The target was a FaeA/PapI family transcriptional regulator from Enterobacter, possibly a single domain of it. The site lay along an N-terminal helix and a neighbouring helix–loop–helix stretch, where hydrophobic side chains sat among acidic and polar ones. The binder was a nanobody of 123 residues, numbered sequentially along the chain rather than by an antibody scheme. All structures and binding effects here, however believable, were computed rather than measured.

Target sequence: MKNDEEQALLVVLQSLASQTLRDSWVSTREVADAMDWSIYQARRHLLTLRSAGLILSRQKGKGRHNALEWRVVA

Starting nanobody: QVQLQESGGGLVQPGGSLRLSCAASGDLSNIYATGWYRQAPGHQRELVAVKMSSGYAAYTESVKGRFTISRDNARKMVYLQMNSLKPEDTAVYYCNAKKRLGPSGGRDSVTYWGQGTQVTVSS

Here is the predicted structure of the unmutated complex.
Amino acid sequence: MKNDEEQALLVVLQSLASQTLRDSWVSTREVADAMDWSIYQARRHLLTLRSAGLILSRQKGKGRHNALEWRVVA
Amino acid sequence: QVQLQESGGGLVQPGGSLRLSCAASGDLSNIYATGWYRQAPGHQRELVAVKMSSGYAAYTESVKGRFTISRDNARKMVYLQMNSLKPEDTAVYYCNAKKRLGPSGGRDSVTYWGQGTQVTVSS
Repeated sequence: MKNDEEQALLVVLQSLASQTLRDSWVSTREVADAMDWSIYQARRHLLTLRSAGLILSRQKGKGRHNALEWRVVA
Repeated sequence: QVQLQESGGGLVQPGGSLRLSCAASGDLSNIYATGWYRQAPGHQRELVAVKMSSGYAAYTESVKGRFTISRDNARKMVYLQMNSLKPEDTAVYYCNAKKRLGPSGGRDSVTYWGQGTQVTVSS
């Protein structure tokens, strides 16, 4: 197992998405709160998962700071 | 330094239940997550359940509704209640704890692992 933190993040992200209304994208803040991470830590790990092709991101709102939302691929 | 010791594994019939225990000792300050992982022969170790210090719990899809992670802070124990066990749940189960190092912000964490306990579900 290469990175247990990223594996935990993936499962937490799936759980957050399933606990809100269906098809919900999850904010970086929601991930940080669930993982007890800073926003910076959450963004770093989420970017790692995105680069590995395991999650997608989208722009939340209009092009300001840290406006990304996240969703598990398939 | 954190030490973790699993117990409670064994042989059980399909449909049965087991409760795994993980005893923690050492410097338990700044632990932000505890979890259970499992590894079957020929497979990579996979996350089963995680419990965050916030109280939030999450589970891998194949065990949702059957397994429950819980924590007893007074006894320094983490548990995994496993119900409706299936042969595919057969694996060595490991507990772990993730500890935050240094001030928050740009720091990383360290993960401590137990030695593992065998769970065998056989017909």

Each step mutated the nanobody's running best, initially the starting design, and was judged against it.

## Step 1: Position 57

Leucine went in place of Ala57, a CDR2 residue that only grazed the target's Ser15. The calculation was indifferent, and alanine stayed. Leucine made the same marginal contact, so its extra bulk apparently found nothing to pack against.

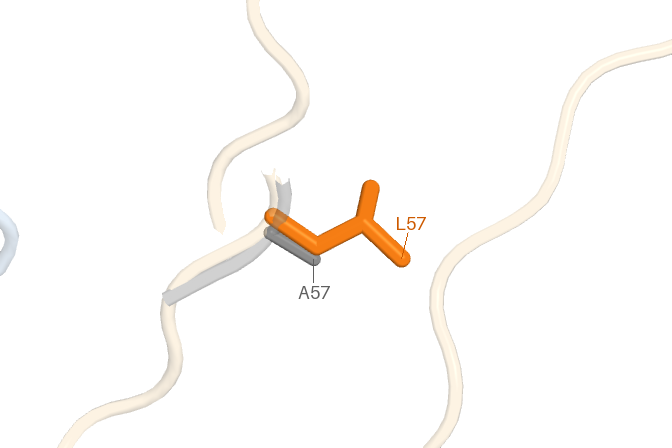
Leucine in place of Ala57, with the old side chain gray and the new one orange; target residues, blue in the close-ups, are too distant to appear here. Only one of the repeated predictions is pictured each time, with dashes for its possible hydrogen bonds; the text counts only contacts that most of the models share.

## Step 2: Position 58

Next came leucine in place of Ala58, which rested against the target's Val11 and Val12. This was predicted to weaken binding and was dropped. No reliable binding arrangement emerged, perhaps because the helix lay too close to admit a larger side chain.

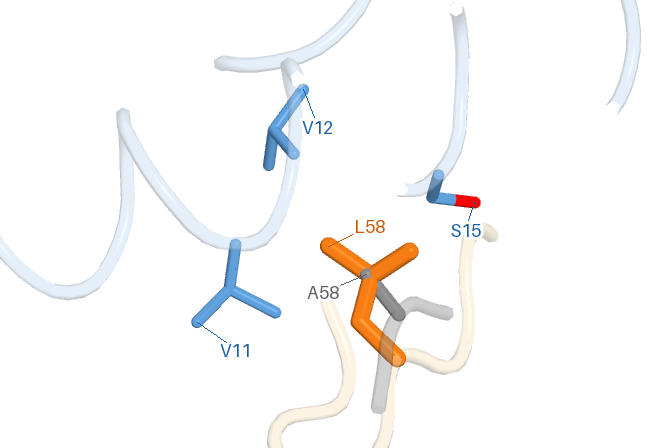
Leucine in place of Ala58, beside the target's Val11, Val12 and Ser15.

## Step 3: Position 108

Proline was put in place of Asp108, a CDR3 residue with no lasting target contact. The modelled interface was essentially unchanged, and aspartate remained. Proline made no lasting contact either, and the loop seemed to tolerate its rigidity.

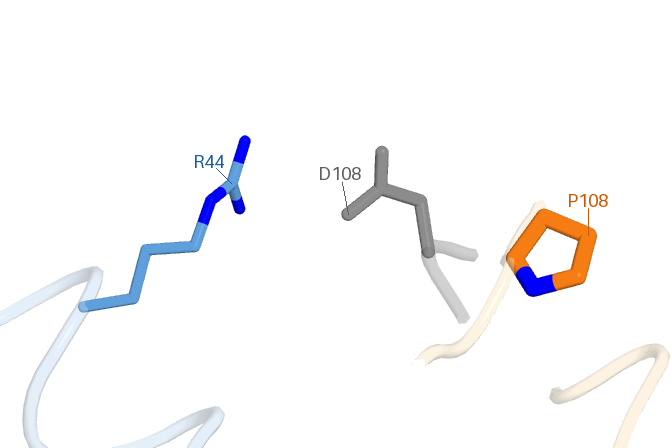
Proline in place of Asp108, near the target's Arg44.

## Step 4: Positions 52 and 111

Tryptophan in place of Met52 was combined with glutamate in place of Thr111. The methionine, in CDR2, had packed against the target's Met35, while the threonine, in CDR3, brushed its Asp4. The calculation disfavored the pair, and neither was kept. The complex could not be modelled with confidence. Tryptophan may have been too bulky, or glutamate repelled by the target's Asp4, but the effects could not be separated.

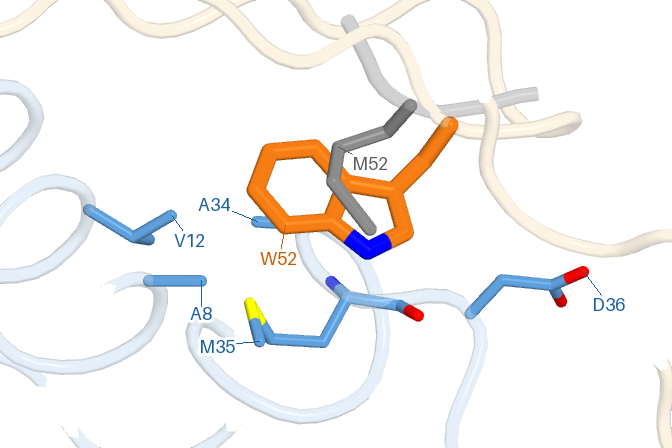
Tryptophan in place of Met52, with the target's Ala8, Val12, Ala34, Met35 and Asp36.

## Step 5: Position 98

Arginine was tried in place of Lys98 in CDR3, which lay against the target's Asp4 and Glu5 and formed a salt bridge with the former. Predicted binding held level, so lysine stayed. Arginine touched both residues and hydrogen-bonded to the Asp4 backbone, while the nanobody's Arg45 took over the salt bridge, possibly evening out the exchange.

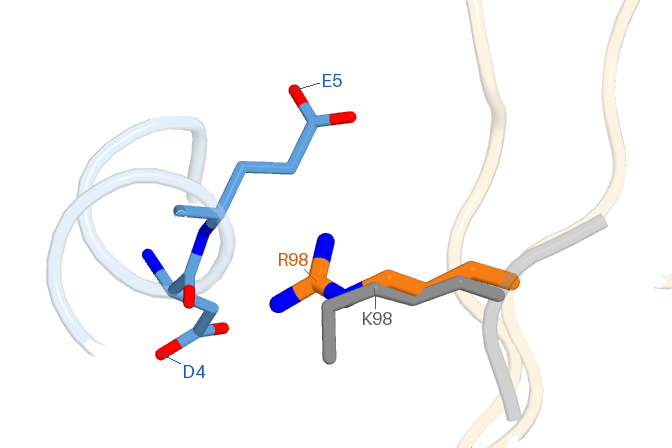
Arginine in place of Lys98, facing the target's Asp4 and Glu5.

## Step 6: Position 105

Lysine went in place of Gly105, where CDR3 skimmed the target's Ser38 and Gln41. The modelled interface improved greatly, making this the running best. Lysine lay along the target's Asp36, Trp37 and Ser38, formed a salt bridge with Asp36, and used its backbone to hydrogen-bond to Gln41. A long, positively tipped side chain probably suited this acidic loop well enough to outweigh small contact losses at the nanobody's Tyr56 and Lys98.

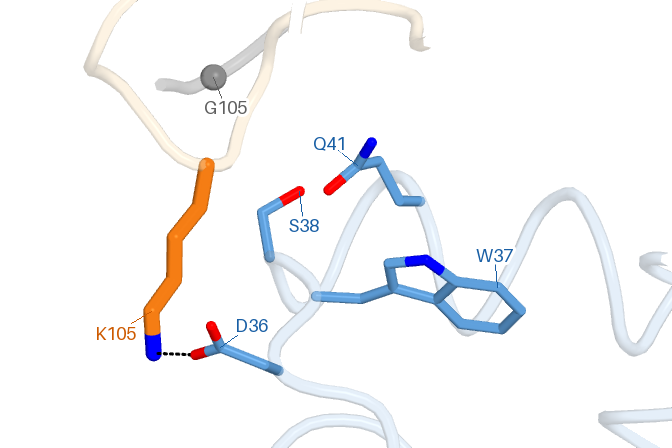
Lysine in place of Gly105, with the old binder laid onto the new pose, beside the target's Asp36, Trp37, Ser38 and Gln41.

## Step 7: Positions 53 and 108

Arginines were placed at both Ser53 and Asp108. The serine, in CDR2, had hydrogen-bonded to the target's Asp36, and the aspartate now grazed its Arg44. Together they were expected neither to help nor to hurt, and were not retained. Arg53 formed a salt bridge with the target's Asp36, while Arg108 found no stable partner. With the nanobody's Arg100 and Lys105 already pairing with that aspartate, another positive charge may have added little.

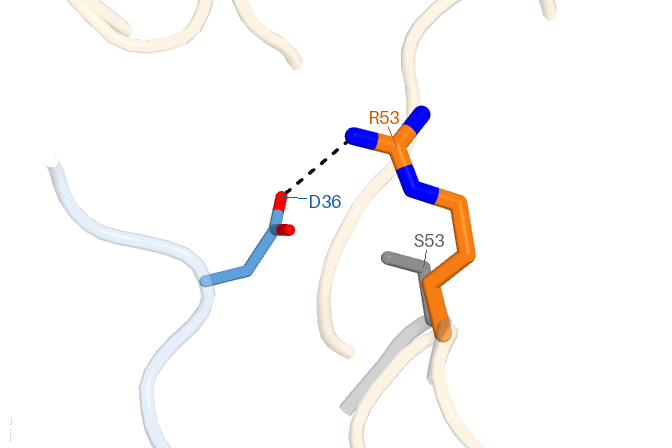
Arginine in place of Ser53, next to the target's Asp36.

## Step 8: Positions 100 and 107

CDR3 received aspartate in place of Arg100 and tyrosine in place of Arg107. Arg100 had held the target's Asp36 by a salt bridge and a hydrogen bond to its backbone; the backbone of Arg107 had bonded to the target's Gln41. The pair was predicted to destabilize the complex severely and was discarded. The nanobody shifted, Tyr107 leaned on the target's Gln41, and Asp100 hardly reached it. Lys105 also lost its hold on the target's Asp36. Reversing a charge beside that aspartate was the likelier cause, though tyrosine may have contributed.

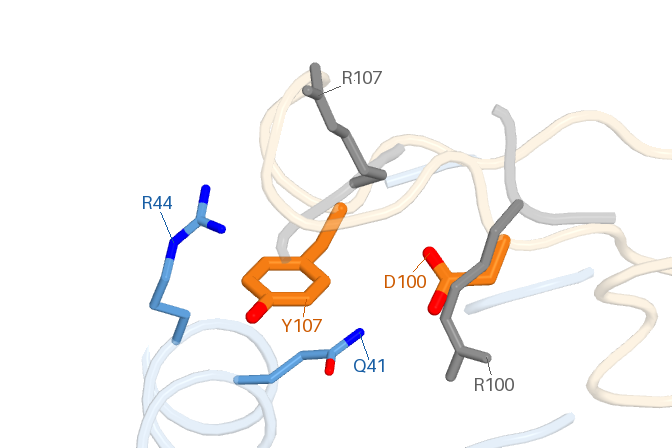
Aspartate in place of Arg100 and tyrosine in place of Arg107, with the old binder laid onto the new pose, near the target's Gln41 and Arg44.

## Step 9: Position 32

Arginine went in place of Tyr32 in CDR1, which packed against and hydrogen-bonded to the target's Trp37. The mutation was predicted to strengthen binding and joined the running best. Arginine still touched the target's Trp37, and also packed against Asp36, hydrogen-bonded to the Met35 backbone and formed a salt bridge with Glu5. Its reach and charge probably let it engage the N-terminal helix and the loop at once.

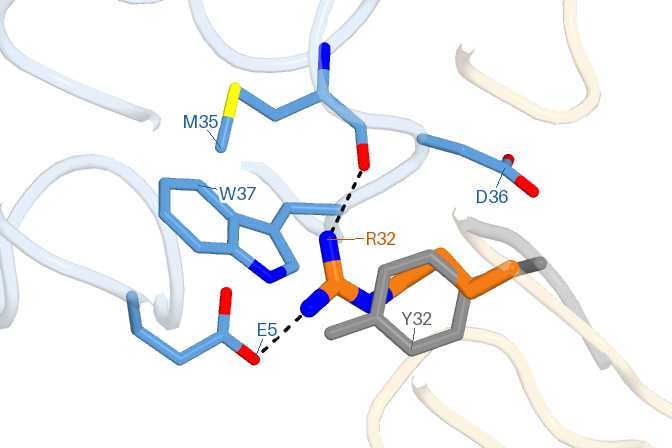
Arginine in place of Tyr32, among the target's Glu5, Met35, Asp36 and Trp37.

## Step 10: Positions 53 and 111

Glycine in place of Ser53 accompanied isoleucine in place of Thr111. By now both old residues made hydrogen bonds, serine to the target's Asp36 and threonine to its Asp4. The modelled interface deteriorated sharply, and both were restored. Neither replacement kept its bond, and the nanobody's Arg32 lost its links to the target's Glu5 and Met35. Removing two hydroxyl groups from acidic partners plausibly explained the decline, though the share of each was unknown.

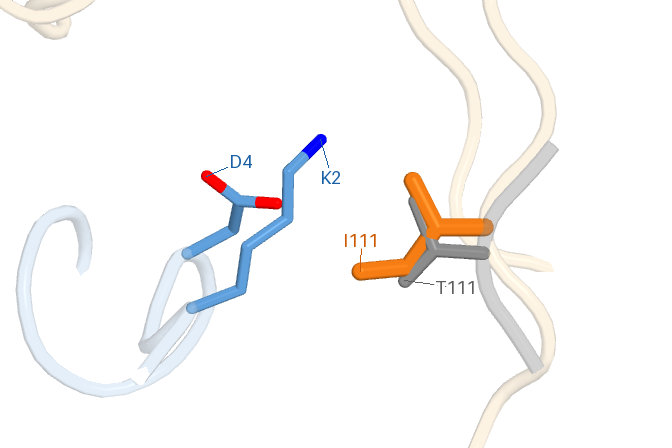
Isoleucine in place of Thr111, near the target's Lys2 and Asp4.

## Step 11: Position 59

Phenylalanine was tried in place of Tyr59, a CDR2 residue in glancing contact with the target's Val11. The calculation showed no real preference, so tyrosine stayed. The contact remained faint, suggesting that the hydroxyl did little at the interface.

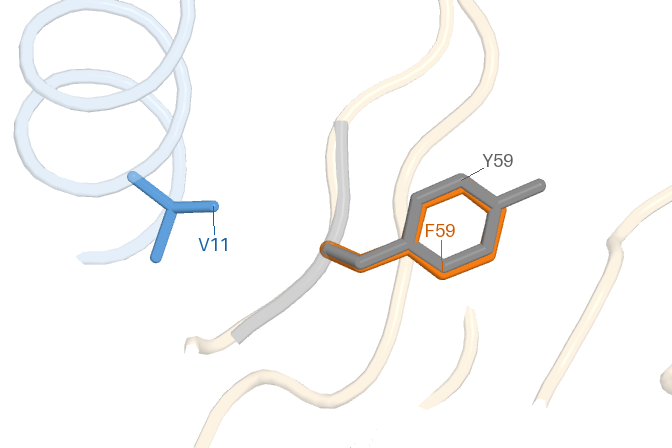
Phenylalanine in place of Tyr59, near the target's Val11.

## Step 12: Positions 56 and 108

Aspartate went in place of Tyr56, and serine in place of Asp108. The tyrosine, in CDR2, had covered the target's Val12, Ser15, Leu16 and Ala34, hydrogen-bonding to Ser15 and the Leu16 backbone. Asp108 had by then formed a salt bridge with the target's Arg44. The combination was expected to hurt badly and was abandoned. The nanobody moved, Asp56 scarcely met the target's Leu16, and Ser108 had no steady partner. Trading a broad ring for a small charge on a largely hydrophobic patch probably mattered most, since earlier replacements of Asp108 had been tolerated, although those preceded its salt bridge.

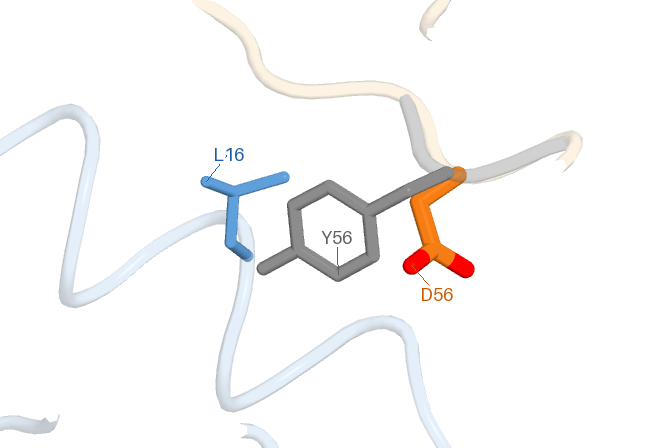
Aspartate in place of Tyr56, with the old binder laid onto the new pose, near the target's Leu16.

## Step 13: Positions 52 and 106

Phenylalanine in place of Met52 was paired with glutamate in place of Gly106 in CDR3. Methionine had packed against the target's Met35, and glycine had lightly touched its Ser38 and Gln41. The calculation favored the pair, which became the running best. Phe52 spanned the target's Val12, Ala34 and Met35. Glu106 packed against the target's Tyr40 and hydrogen-bonded to Ser38 and, through its own backbone, Gln41. The nanobody's Ser54 also gained bonds to the target's backbone at Asp33 and Ala34, while a few packing contacts were lost elsewhere. Fuller hydrophobic packing, new polar contacts or both could have been responsible.

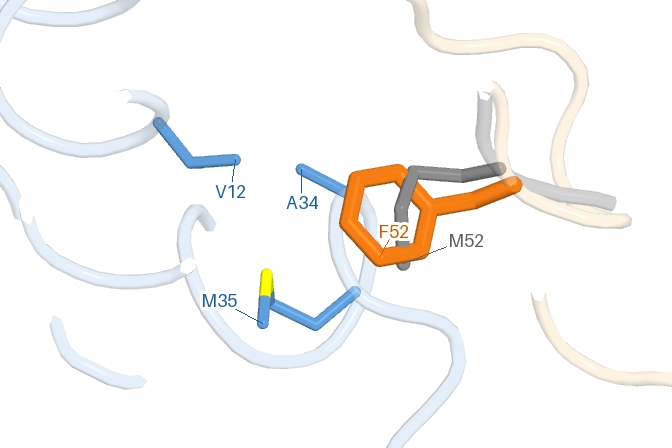
Phenylalanine in place of Met52, against the target's Val12, Ala34 and Met35.

## Step 14: Position 98

Glutamate was put in place of Lys98, which still touched the target's Asp4 and Glu5 and formed a salt bridge with Asp4. Predicted binding barely moved, and lysine was retained. Glutamate sat near the like-charged Glu5 of the target, so the contacts did not readily explain this tolerance. The nanobody's Arg45 again paired with the target's Asp4 and may have compensated.

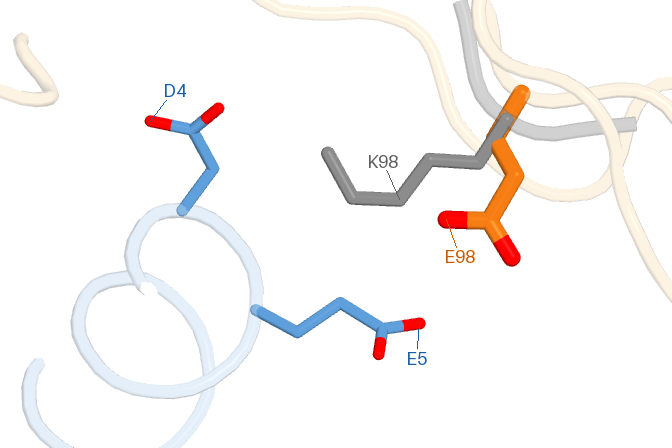
Glutamate in place of Lys98, facing the target's Asp4 and Glu5.

## Step 15: Position 107

Methionine went in place of Arg107, now only just in touch with the target's Gln41. The modelled interface neither improved nor deteriorated, and arginine stayed. Methionine was equally peripheral, suggesting that the charge here mattered little and that Arg100 had been the costlier loss in step 8.

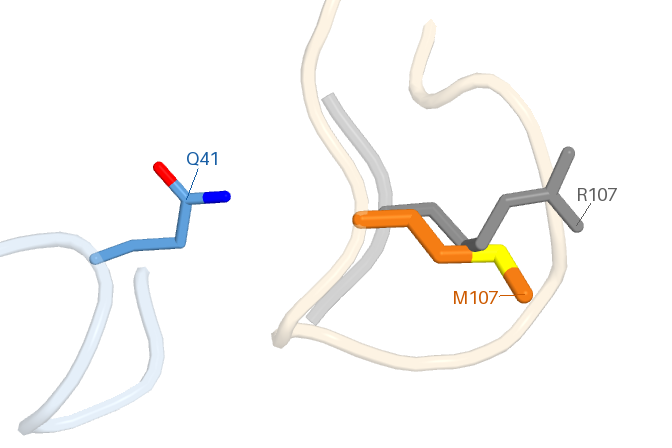
Methionine in place of Arg107, near the target's Gln41.

## Step 16: Position 52

Glycine was tried in place of Phe52, whose ring lay against the target's Val12, Ala34 and Met35. This was predicted to weaken binding greatly, and phenylalanine was kept. No dependable model of the complex resulted. Removing the side chain probably left a hydrophobic cavity, and glycine may also have loosened CDR2.

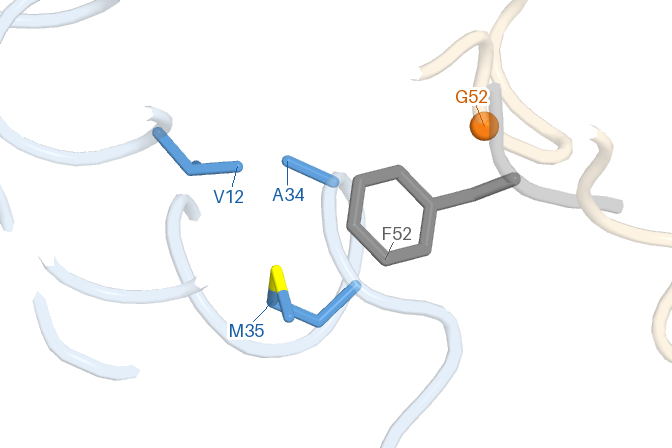
Glycine in place of Phe52, beside the target's Val12, Ala34 and Met35.

## The resulting design

The overall best came from step 13 and carried Arg32, Phe52, Lys105 and Glu106. The calculation strongly favored it over the start and modelled its interface with confidence.

Final nanobody: QVQLQESGGGLVQPGGSLRLSCAASGDLSNIRATGWYRQAPGHQRELVAVKFSSGYAAYTESVKGRFTISRDNARKMVYLQMNSLKPEDTAVYYCNAKKRLGPSKERDSVTYWGQGTQVTVSS

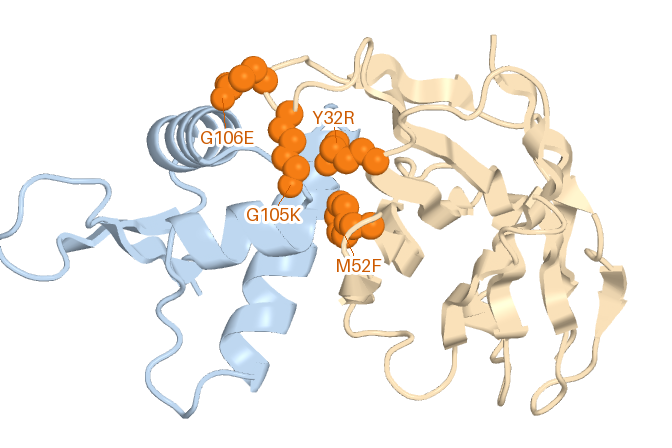
The whole final complex, with the target pale blue, the nanobody pale orange and the side chains that differ from the start as orange spheres.

## What the target wanted

The predictions favored long, positive side chains around the target's acidic residues: the nanobody's Arg100 and Lys105 at Asp36, and its Arg32 reaching Glu5. Another positive charge at position 53, tested alongside Arg108, brought no gain. Charge mattered little at position 98, despite its salt bridge, and positions 57, 59 and 107 were tolerant of the changes tried.

Over the target's hydrophobic patch of Val11, Val12, Leu16, Ala34 and Met35, the favored nanobody had phenylalanine at 52, tyrosine at 56 and a small alanine at 58, with framework Leu47 against the helix. Its Glu106, tested only alongside Phe52, added hydrogen bonds to the target's Ser38 and Gln41.

The predictions argued against enlarging the nanobody's residue 58 or emptying position 52. On the less certain evidence of paired mutations, they also disfavored acidic residues at 56 or 100, tryptophan at 52 with glutamate at 111, and the joint loss of the hydroxyls at 53 and 111.